# Side-chain recognition between a minibinder and 2'-deoxynucleoside 5'-phosphate N-hydrolase 1

The target is 2'-deoxynucleoside 5'-phosphate N-hydrolase 1 from the Microgenomates group.

Target sequence: MKSKKFTVFIAGVMQGSKTEGIHSQDYRTEITNILNKHLKNVEVVDPDKTDPDRLNYNFEQSKKMFFDYCAVAGKVDLLISFLPIASMGSSIEMWNAYQANIPIFTITPMPQNWVIKLLSKEVFSDLEDFDKRVLKILNNYFK

Starting minibinder sequence: HHHHHRNLTPEERERDREMMKLLRSLRDFIRRLIKDEGKEPSAEEIAALRQSIRELQAMIDDLAAEQ

A model of the two together, with the target as the first chain:
Amino acid sequence: MKSKKFTVFIAGVMQGSKTEGIHSQDYRTEITNILNKHLKNVEVVDPDKTDPDRLNYNFEQSKKMFFDYCAVAGKVDLLISFLPIASMGSSIEMWNAYQANIPIFTITPMPQNWVIKLLSKEVFSDLEDFDKRVLKILNNYFK
Amino acid sequence: HHHHHRNLTPEERERDREMMKLLRSLRDFIRRLIKDEGKEPSAEEIAALRQSIRELQAMIDDLAAEQ
Repeated sequence: MKSKKFTVFIAGVMQGSKTEGIHSQDYRTEITNILNKHLKNVEVVDPDKTDPDRLNYNFEQSKKMFFDYCAVAGKVDLLISFLPIASMGSSIEMWNAYQANIPIFTITPMPQNWVIKLLSKEVFSDLEDFDKRVLKILNNYFK
Repeated sequence: HHHHHRNLTPEERERDREMMKLLRSLRDFIRRLIKDEGKEPSAEEIAALRQSIRELQAMIDDLAAEQ
């Protein structure tokens, strides 16, 4: 039985411009709320909370931020990837987690995508599906 | 090719090398998917995989130019 916190990294499409800011952040909050509803002792690592000013980062700052998150993604208990569209950045994070034997749960309308299909332990069609099925699936993989 | 001789710290240079290793490992994995299989990907899947290789190679080339 685990008495320590279960750590989850949220990967997904990051905001690249101010026109995308609000909609992209909502999924991270929703995933966190869903996890807290189903799990008692979870710690969520969320890049949006750590680097809220990232839209103003220059190239080197953005590169450093990305490398730091890749490193964290290889050290968590679970990676959750939110992919409404394809993202090479998210694919790289998933690849790093996969090589570190970190299970990946992916929320996406594209279950046939090669990266998603091959790297994901589970695929959920949307946040509603994730909410409905995640507890049973987590119990299957982590108890 | 574009050579910027920035003032990279030793830590930044090592981080770039580790990122290049990661990108190359993913590129090589995708290459094997295209060539490998009892069950071959569709033409559509192969095209997507080749596009992914081109994107990864461009990222690798950019990082390599900084070394």

All structures and outcomes described here are computed predictions, and none has been tested by experiment.

## 1. L63Q

Following L63Q, the complex shows severely impaired predicted binding relative to the template, the best design so far and at this point the starting binder. L63, in the binder's second helix, rests against target K63. The glutamine variant cannot be placed reliably, but a polar amide is probably a poorer partner than leucine for the lysine's hydrocarbon stem.

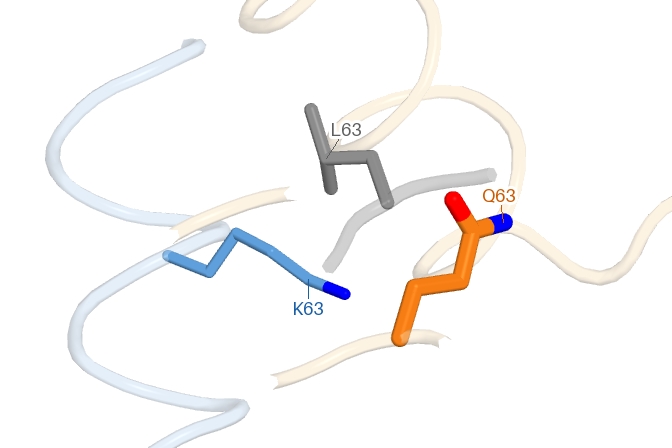
L63Q beside target K63, with the variant laid onto the template's pose, the old side chain in gray, the new one in orange and the target in blue. In every panel, a dashed line is a polar contact in that particular model; the text follows the consensus of the predictions, so the two can differ.

## 2. E45K

Predicted binding with E45K worsens. Binder E45, in the second helix, forms a salt bridge with target K117. The variant's position on the target is uncertain, although reversing the charge would be expected to turn that attraction into repulsion.

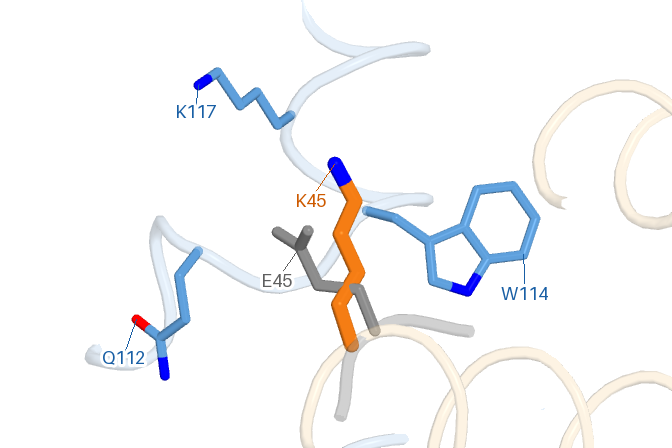
E45K with target Q112, W114 and K117.

## 3. L26R

Were the binder to take on L26R, the expected result would be a large loss of binding. L26 projects from the first helix onto target I92 and W95. No dependable binding mode emerges with arginine, plausibly because these nonpolar neighbors cannot compensate for stripping water from a charged group.

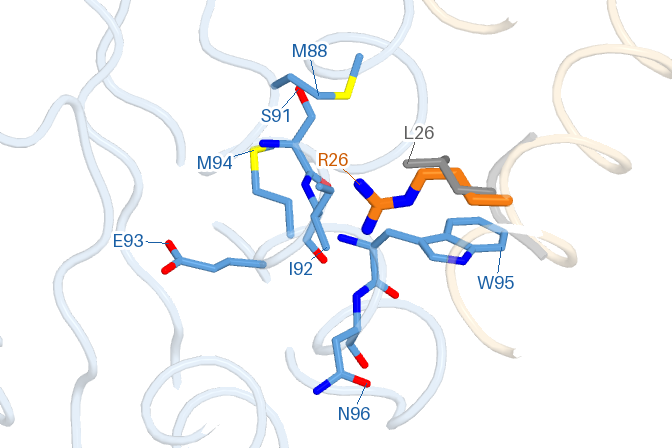
L26R, laid onto the template's pose, among target residues including M88, S91, I92 and W95.

## 4. L56A

Set against the template, the L56A variant is predicted to bind far more weakly. L56, in the binder's second helix, lies against target M88. The variant has no well-defined pose. Trimming leucine to a methyl group likely leaves a gap at this hydrophobic contact.

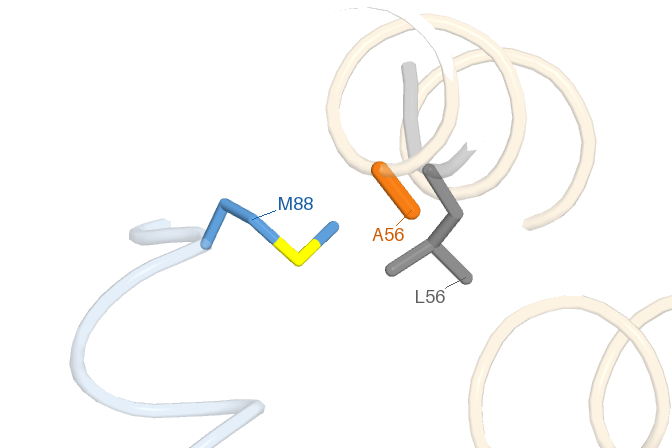
L56A beside target M88.

## 5. R15K

After R15K, the complex shows essentially unchanged predicted binding, and the template keeps arginine. R15, in the first helix, contacts target F67 and K64, despite sharing the latter's positive charge. Lysine only grazes F67, while binder M19 gains target C70 and binder L22 loses target I92. Relief of the repulsion may offset the poorer packing.

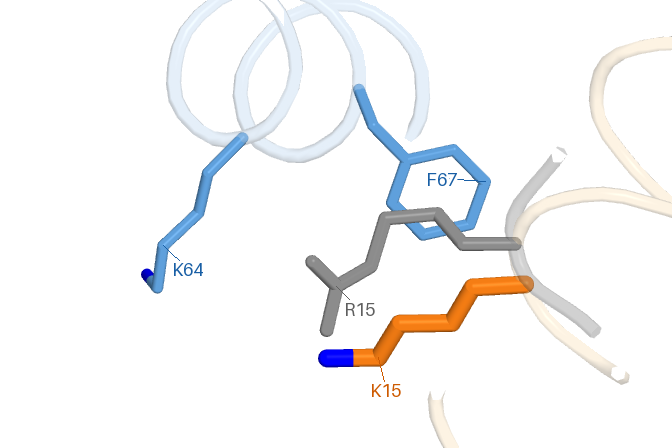
R15K with target K64 and F67.

## 6. S25M

Modelled binding with S25M worsens sharply. S25, in the binder's first helix, hydrogen-bonds to target W95. Methionine lacks the hydroxyl and needs much more room. Either difference could matter, and the variant's pose is too uncertain to tell them apart.

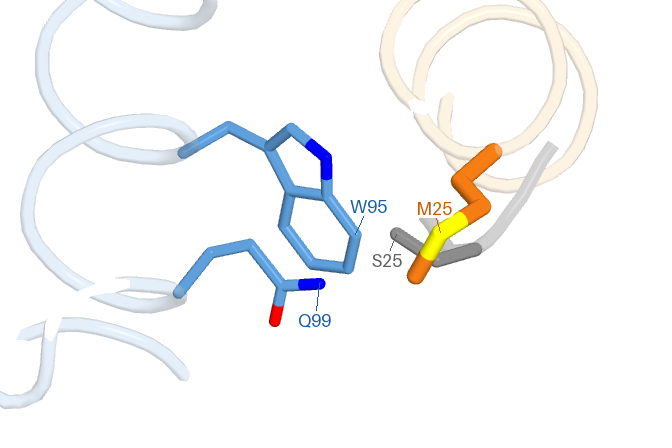
S25M with target W95 and Q99.

## 7. L33V

If the binder takes on L33V, the predicted result is an improvement in binding. Valine, in the first helix, keeps leucine's contacts with target W114 and L118, and the binder's loop residue P41 now also meets W114. The shorter side chain may let the loop settle closer to the indole ring. This variant becomes the template.

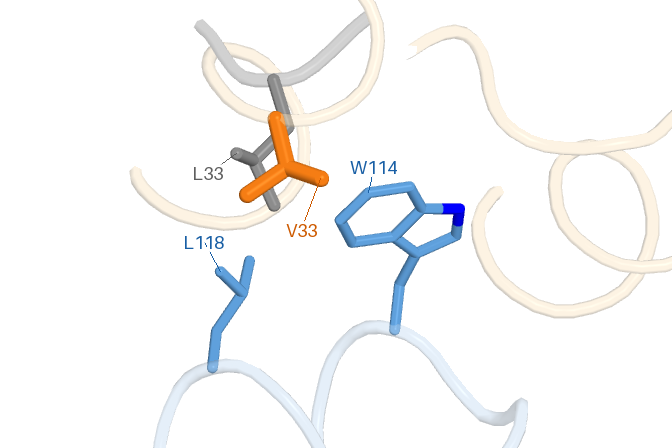
L33V with target W114 and L118.

## 8. E45L

Compared with the new template, the E45L variant is computed to bind more weakly. Here binder E45 both touches and hydrogen-bonds to target W114, besides pairing with target K117. Leucine retains only the nonpolar contact, and binder E37 takes the place of P41 against W114. Since lysine also fares worse, the carboxylate appears to be what this position needs.

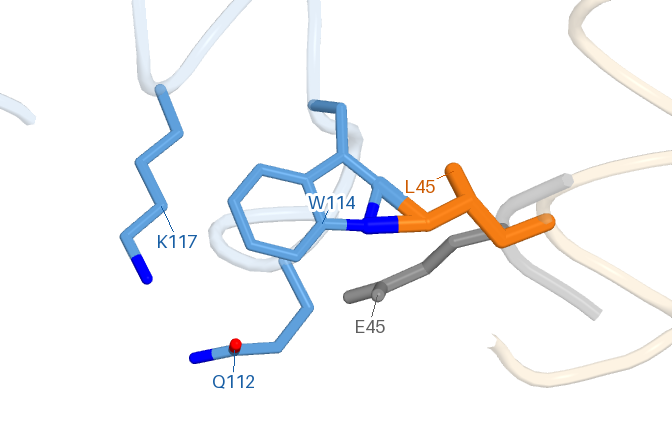
E45L with target Q112, W114 and K117.

## 9. L56W

Following L56W, predicted binding is greatly impaired. In this template, binder L56 fits against both M88 and I92 of the target. The tryptophan variant finds no reliable pose, perhaps because its rigid double ring is too bulky. With alanine also poorly tolerated, the site seems to have a narrow size preference.

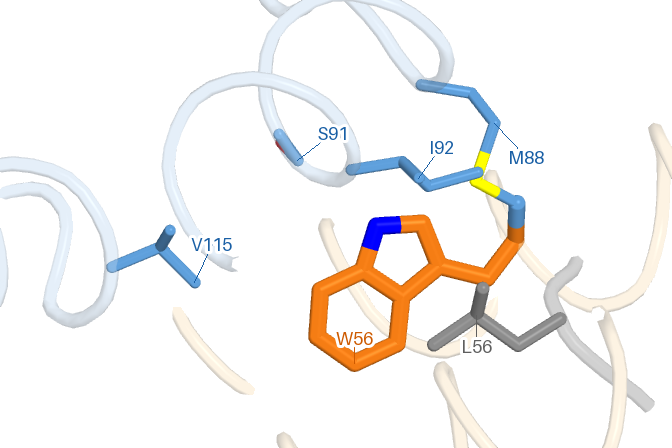
L56W with target M88, S91, I92 and V115.

## 10. L26F

Computed binding with L26F improves. Phenylalanine preserves leucine's contacts with target I92 and W95 and reaches on to S91, V115 and L119. The ring appears to fill a largely nonpolar pocket that leucine only partly occupies.

Elsewhere, binder L22 gains target C70, and binder D16 no longer sits near the like charge of target E60. Binder I30 and V33 lose their packing against target V115 and W114, respectively. L26F joins L33V in the template.

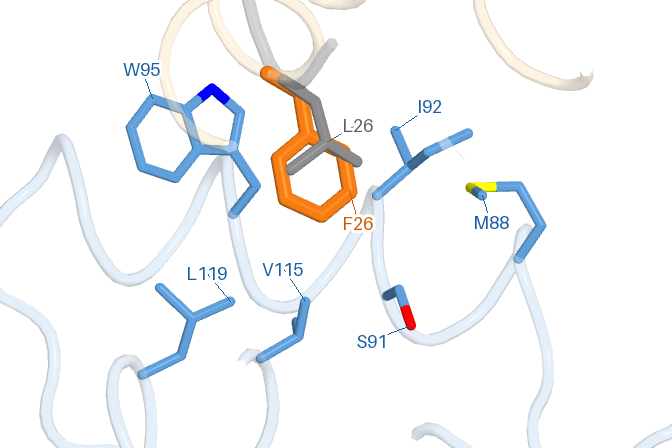
L26F with target M88, S91, I92, W95, V115 and L119.

## 11. S25V

Were the binder to carry S25V, a large loss of binding would be expected. Binder S25 sits snugly against target W95 while hydrogen-bonding to it, and the valine variant cannot be positioned with confidence. Valine is smaller than methionine, but both outsize serine and lack its hydroxyl, which suggests that a small, polar residue belongs here.

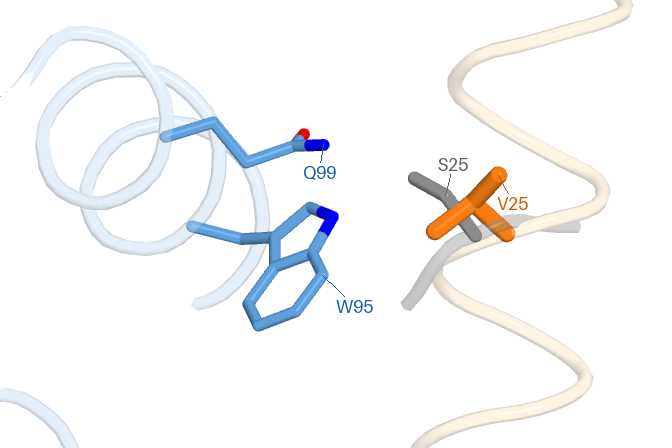
S25V with target W95 and Q99.

## 12. R15W

Relative to the template, the R15W variant is predicted to bind more weakly. Binder R15 now leans on target F67. Tryptophan touches both F67 and K64, but binder L22 loses target C70. A rigid ring may disturb the seating of the first helix in a way that flexible arginine and lysine do not.

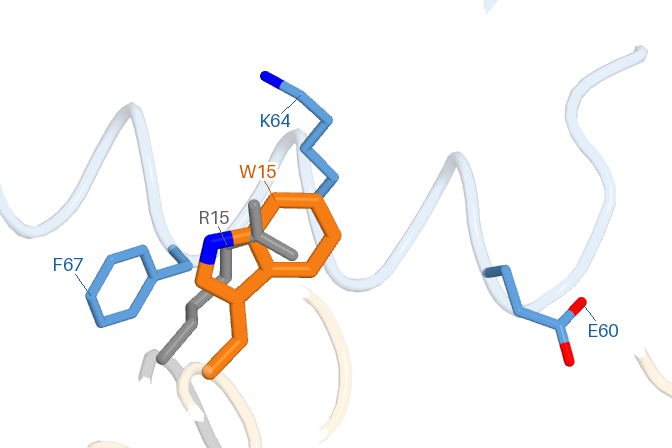
R15W with target E60, K64 and F67.

## 13. F26I

After F26I, the complex shows markedly impaired predicted binding. The template's F26 spans target S91, I92, W95, V115 and L119, whereas the isoleucine variant has no trustworthy pose. Hydrophobicity alone seems insufficient: a shorter side chain, branched near the backbone, probably cannot fill the space that the ring does.

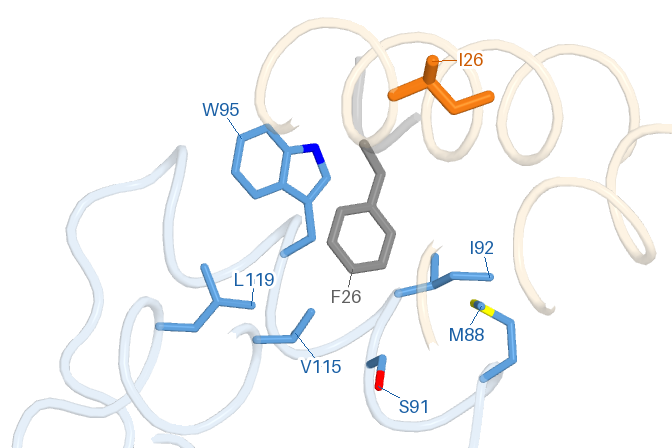
F26I, laid onto the template's pose, with target M88, S91, I92, W95, V115 and L119.

## 14. L49G

Modelled binding with L49G worsens. L49, in the binder's second helix, rests on target W114, which glycine hardly reaches. Binder P41 also loses W114, while binder I30 and V33 move into contact with it and E45 regains its salt bridge to target K117. These gains apparently do not make up for the lost packing, and glycine may also loosen the helix.

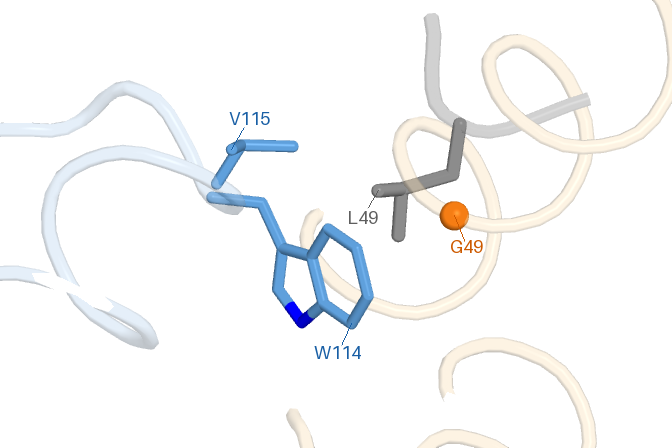
L49G with target W114 and V115.

## 15. P41M

If the binder adopts P41M, the expected result is an improvement in binding. Proline and methionine both touch target W114 from the loop between the binder's helices, so the contacts alone do not explain the gain. A longer, flexible side chain may mold better to the indole. P41M is carried forward with L26F and L33V.

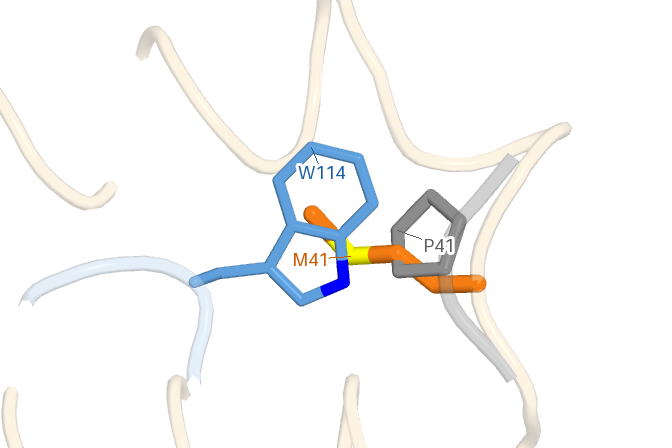
P41M beside target W114.

## 16. E66A

The E66A variant and the template are predicted to bind about equally well. E66, near the end of the binder's second helix, forms a salt bridge with target K63 but also lies near the negative charge of target E60. Alanine makes no lasting contact, so an attraction and a repulsion may be lost together. The template keeps glutamate.

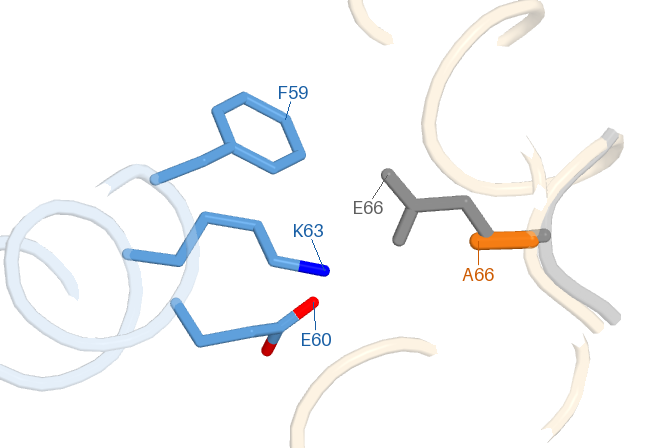
E66A with target F59, E60 and K63.

## 17. I30L

Following I30L, predicted binding is essentially unchanged. At this position in the first helix, either isomer only brushes target V115, although with leucine binder F26 loses its own contact with V115. Such a marginal site seems indifferent to where the side chain branches. Isoleucine stays in the template.

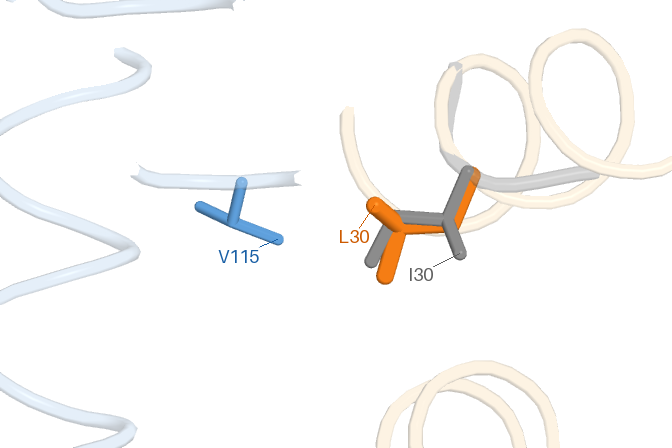
I30L beside target V115.

## 18. S52M

Computed binding with S52M holds. Binder S52, in the second helix, scarcely meets target M88. Methionine lies against both M88 and V115, and binder E55 gains M88 as well. The contacts do not reveal why this extra packing brings no clear benefit, and the mutation is not carried forward.

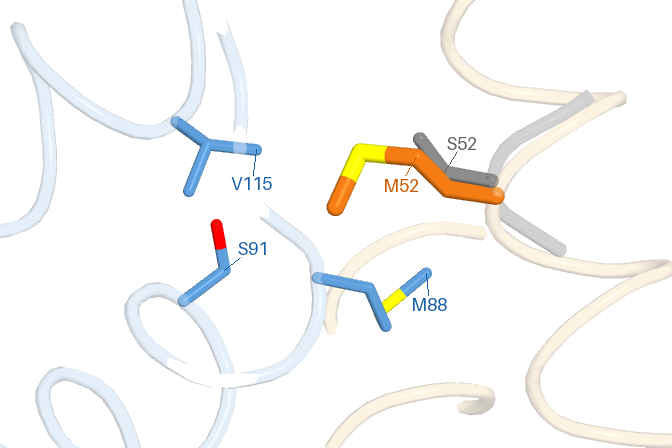
S52M with target M88, S91 and V115.

## 19. L56F

Were the binder to take on L56F, the predicted result would be a large loss of binding. Phenylalanine touches target M88 and I92 just as leucine does, so the identity of its partners cannot account for the drop. Together with alanine and tryptophan, it suggests that leucine's size and shape are what fit. The template retains L56.

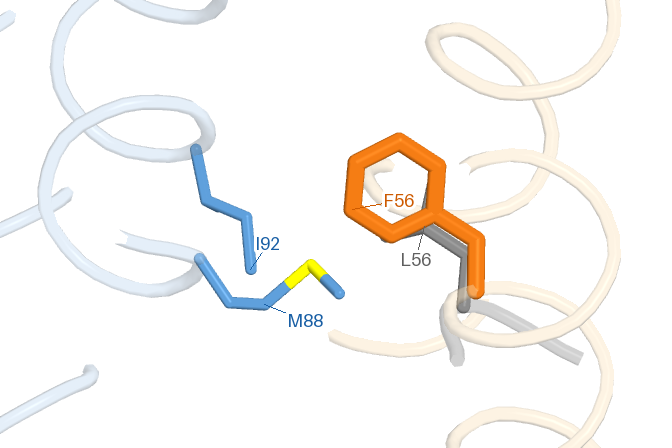
L56F with target M88 and I92.

## The resulting design

The best design overall carries L26F/L33V/P41M and is predicted to bind far better than the starting binder, with a confidently modelled interface.

Final sequence: HHHHHRNLTPEERERDREMMKLLRSFRDFIRRVIKDEGKEMSAEEIAALRQSIRELQAMIDDLAAEQ

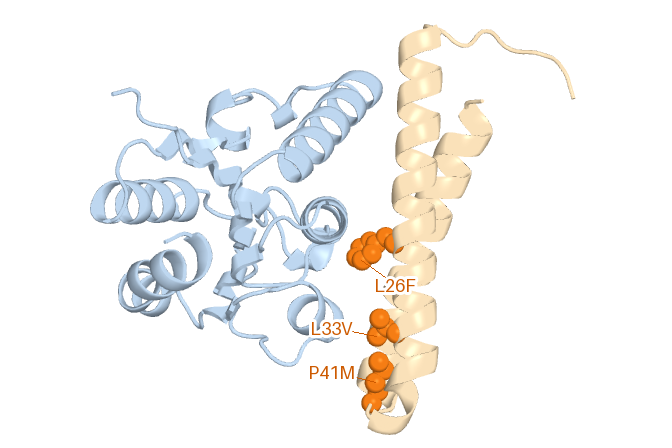
The whole final complex, with the target in pale blue, the binder in pale orange and the side chains of L26F/L33V/P41M as orange spheres.

## What the target wants from a binder

The predictions favor closely fitted nonpolar side chains around target M88, I92 and W95. Binder position 26 does best with phenylalanine, while position 56 prefers leucine to both smaller and aromatic residues. Beside them, position 25 favors serine, which hydrogen-bonds to target W95. Binder M19, L22, L23, F29 and M59 extend the modelled hydrophobic face, though their preferences are untested.

Around target W114 and L118, the models favor a compact valine at binder position 33, methionine at 41 and leucine rather than glycine at 49. Position 45 favors glutamate, which can hydrogen-bond to W114 and in some models pairs with K117. Toward the other end of the interface, the predictions prefer leucine to glutamine at binder position 63, and flexible arginine or lysine at 15, near target F67. Positions 30, 52 and 66 tolerate the substitutions tried.

The changes that the predictions disfavor are arginine or isoleucine at binder position 26, larger nonpolar residues at 25, loss of the carboxylate at 45, tryptophan at 15, and shrinking or enlarging L56. Added contact alone does not ensure better predicted binding, since a ring that suits one hydrophobic site can be costly at its neighbor.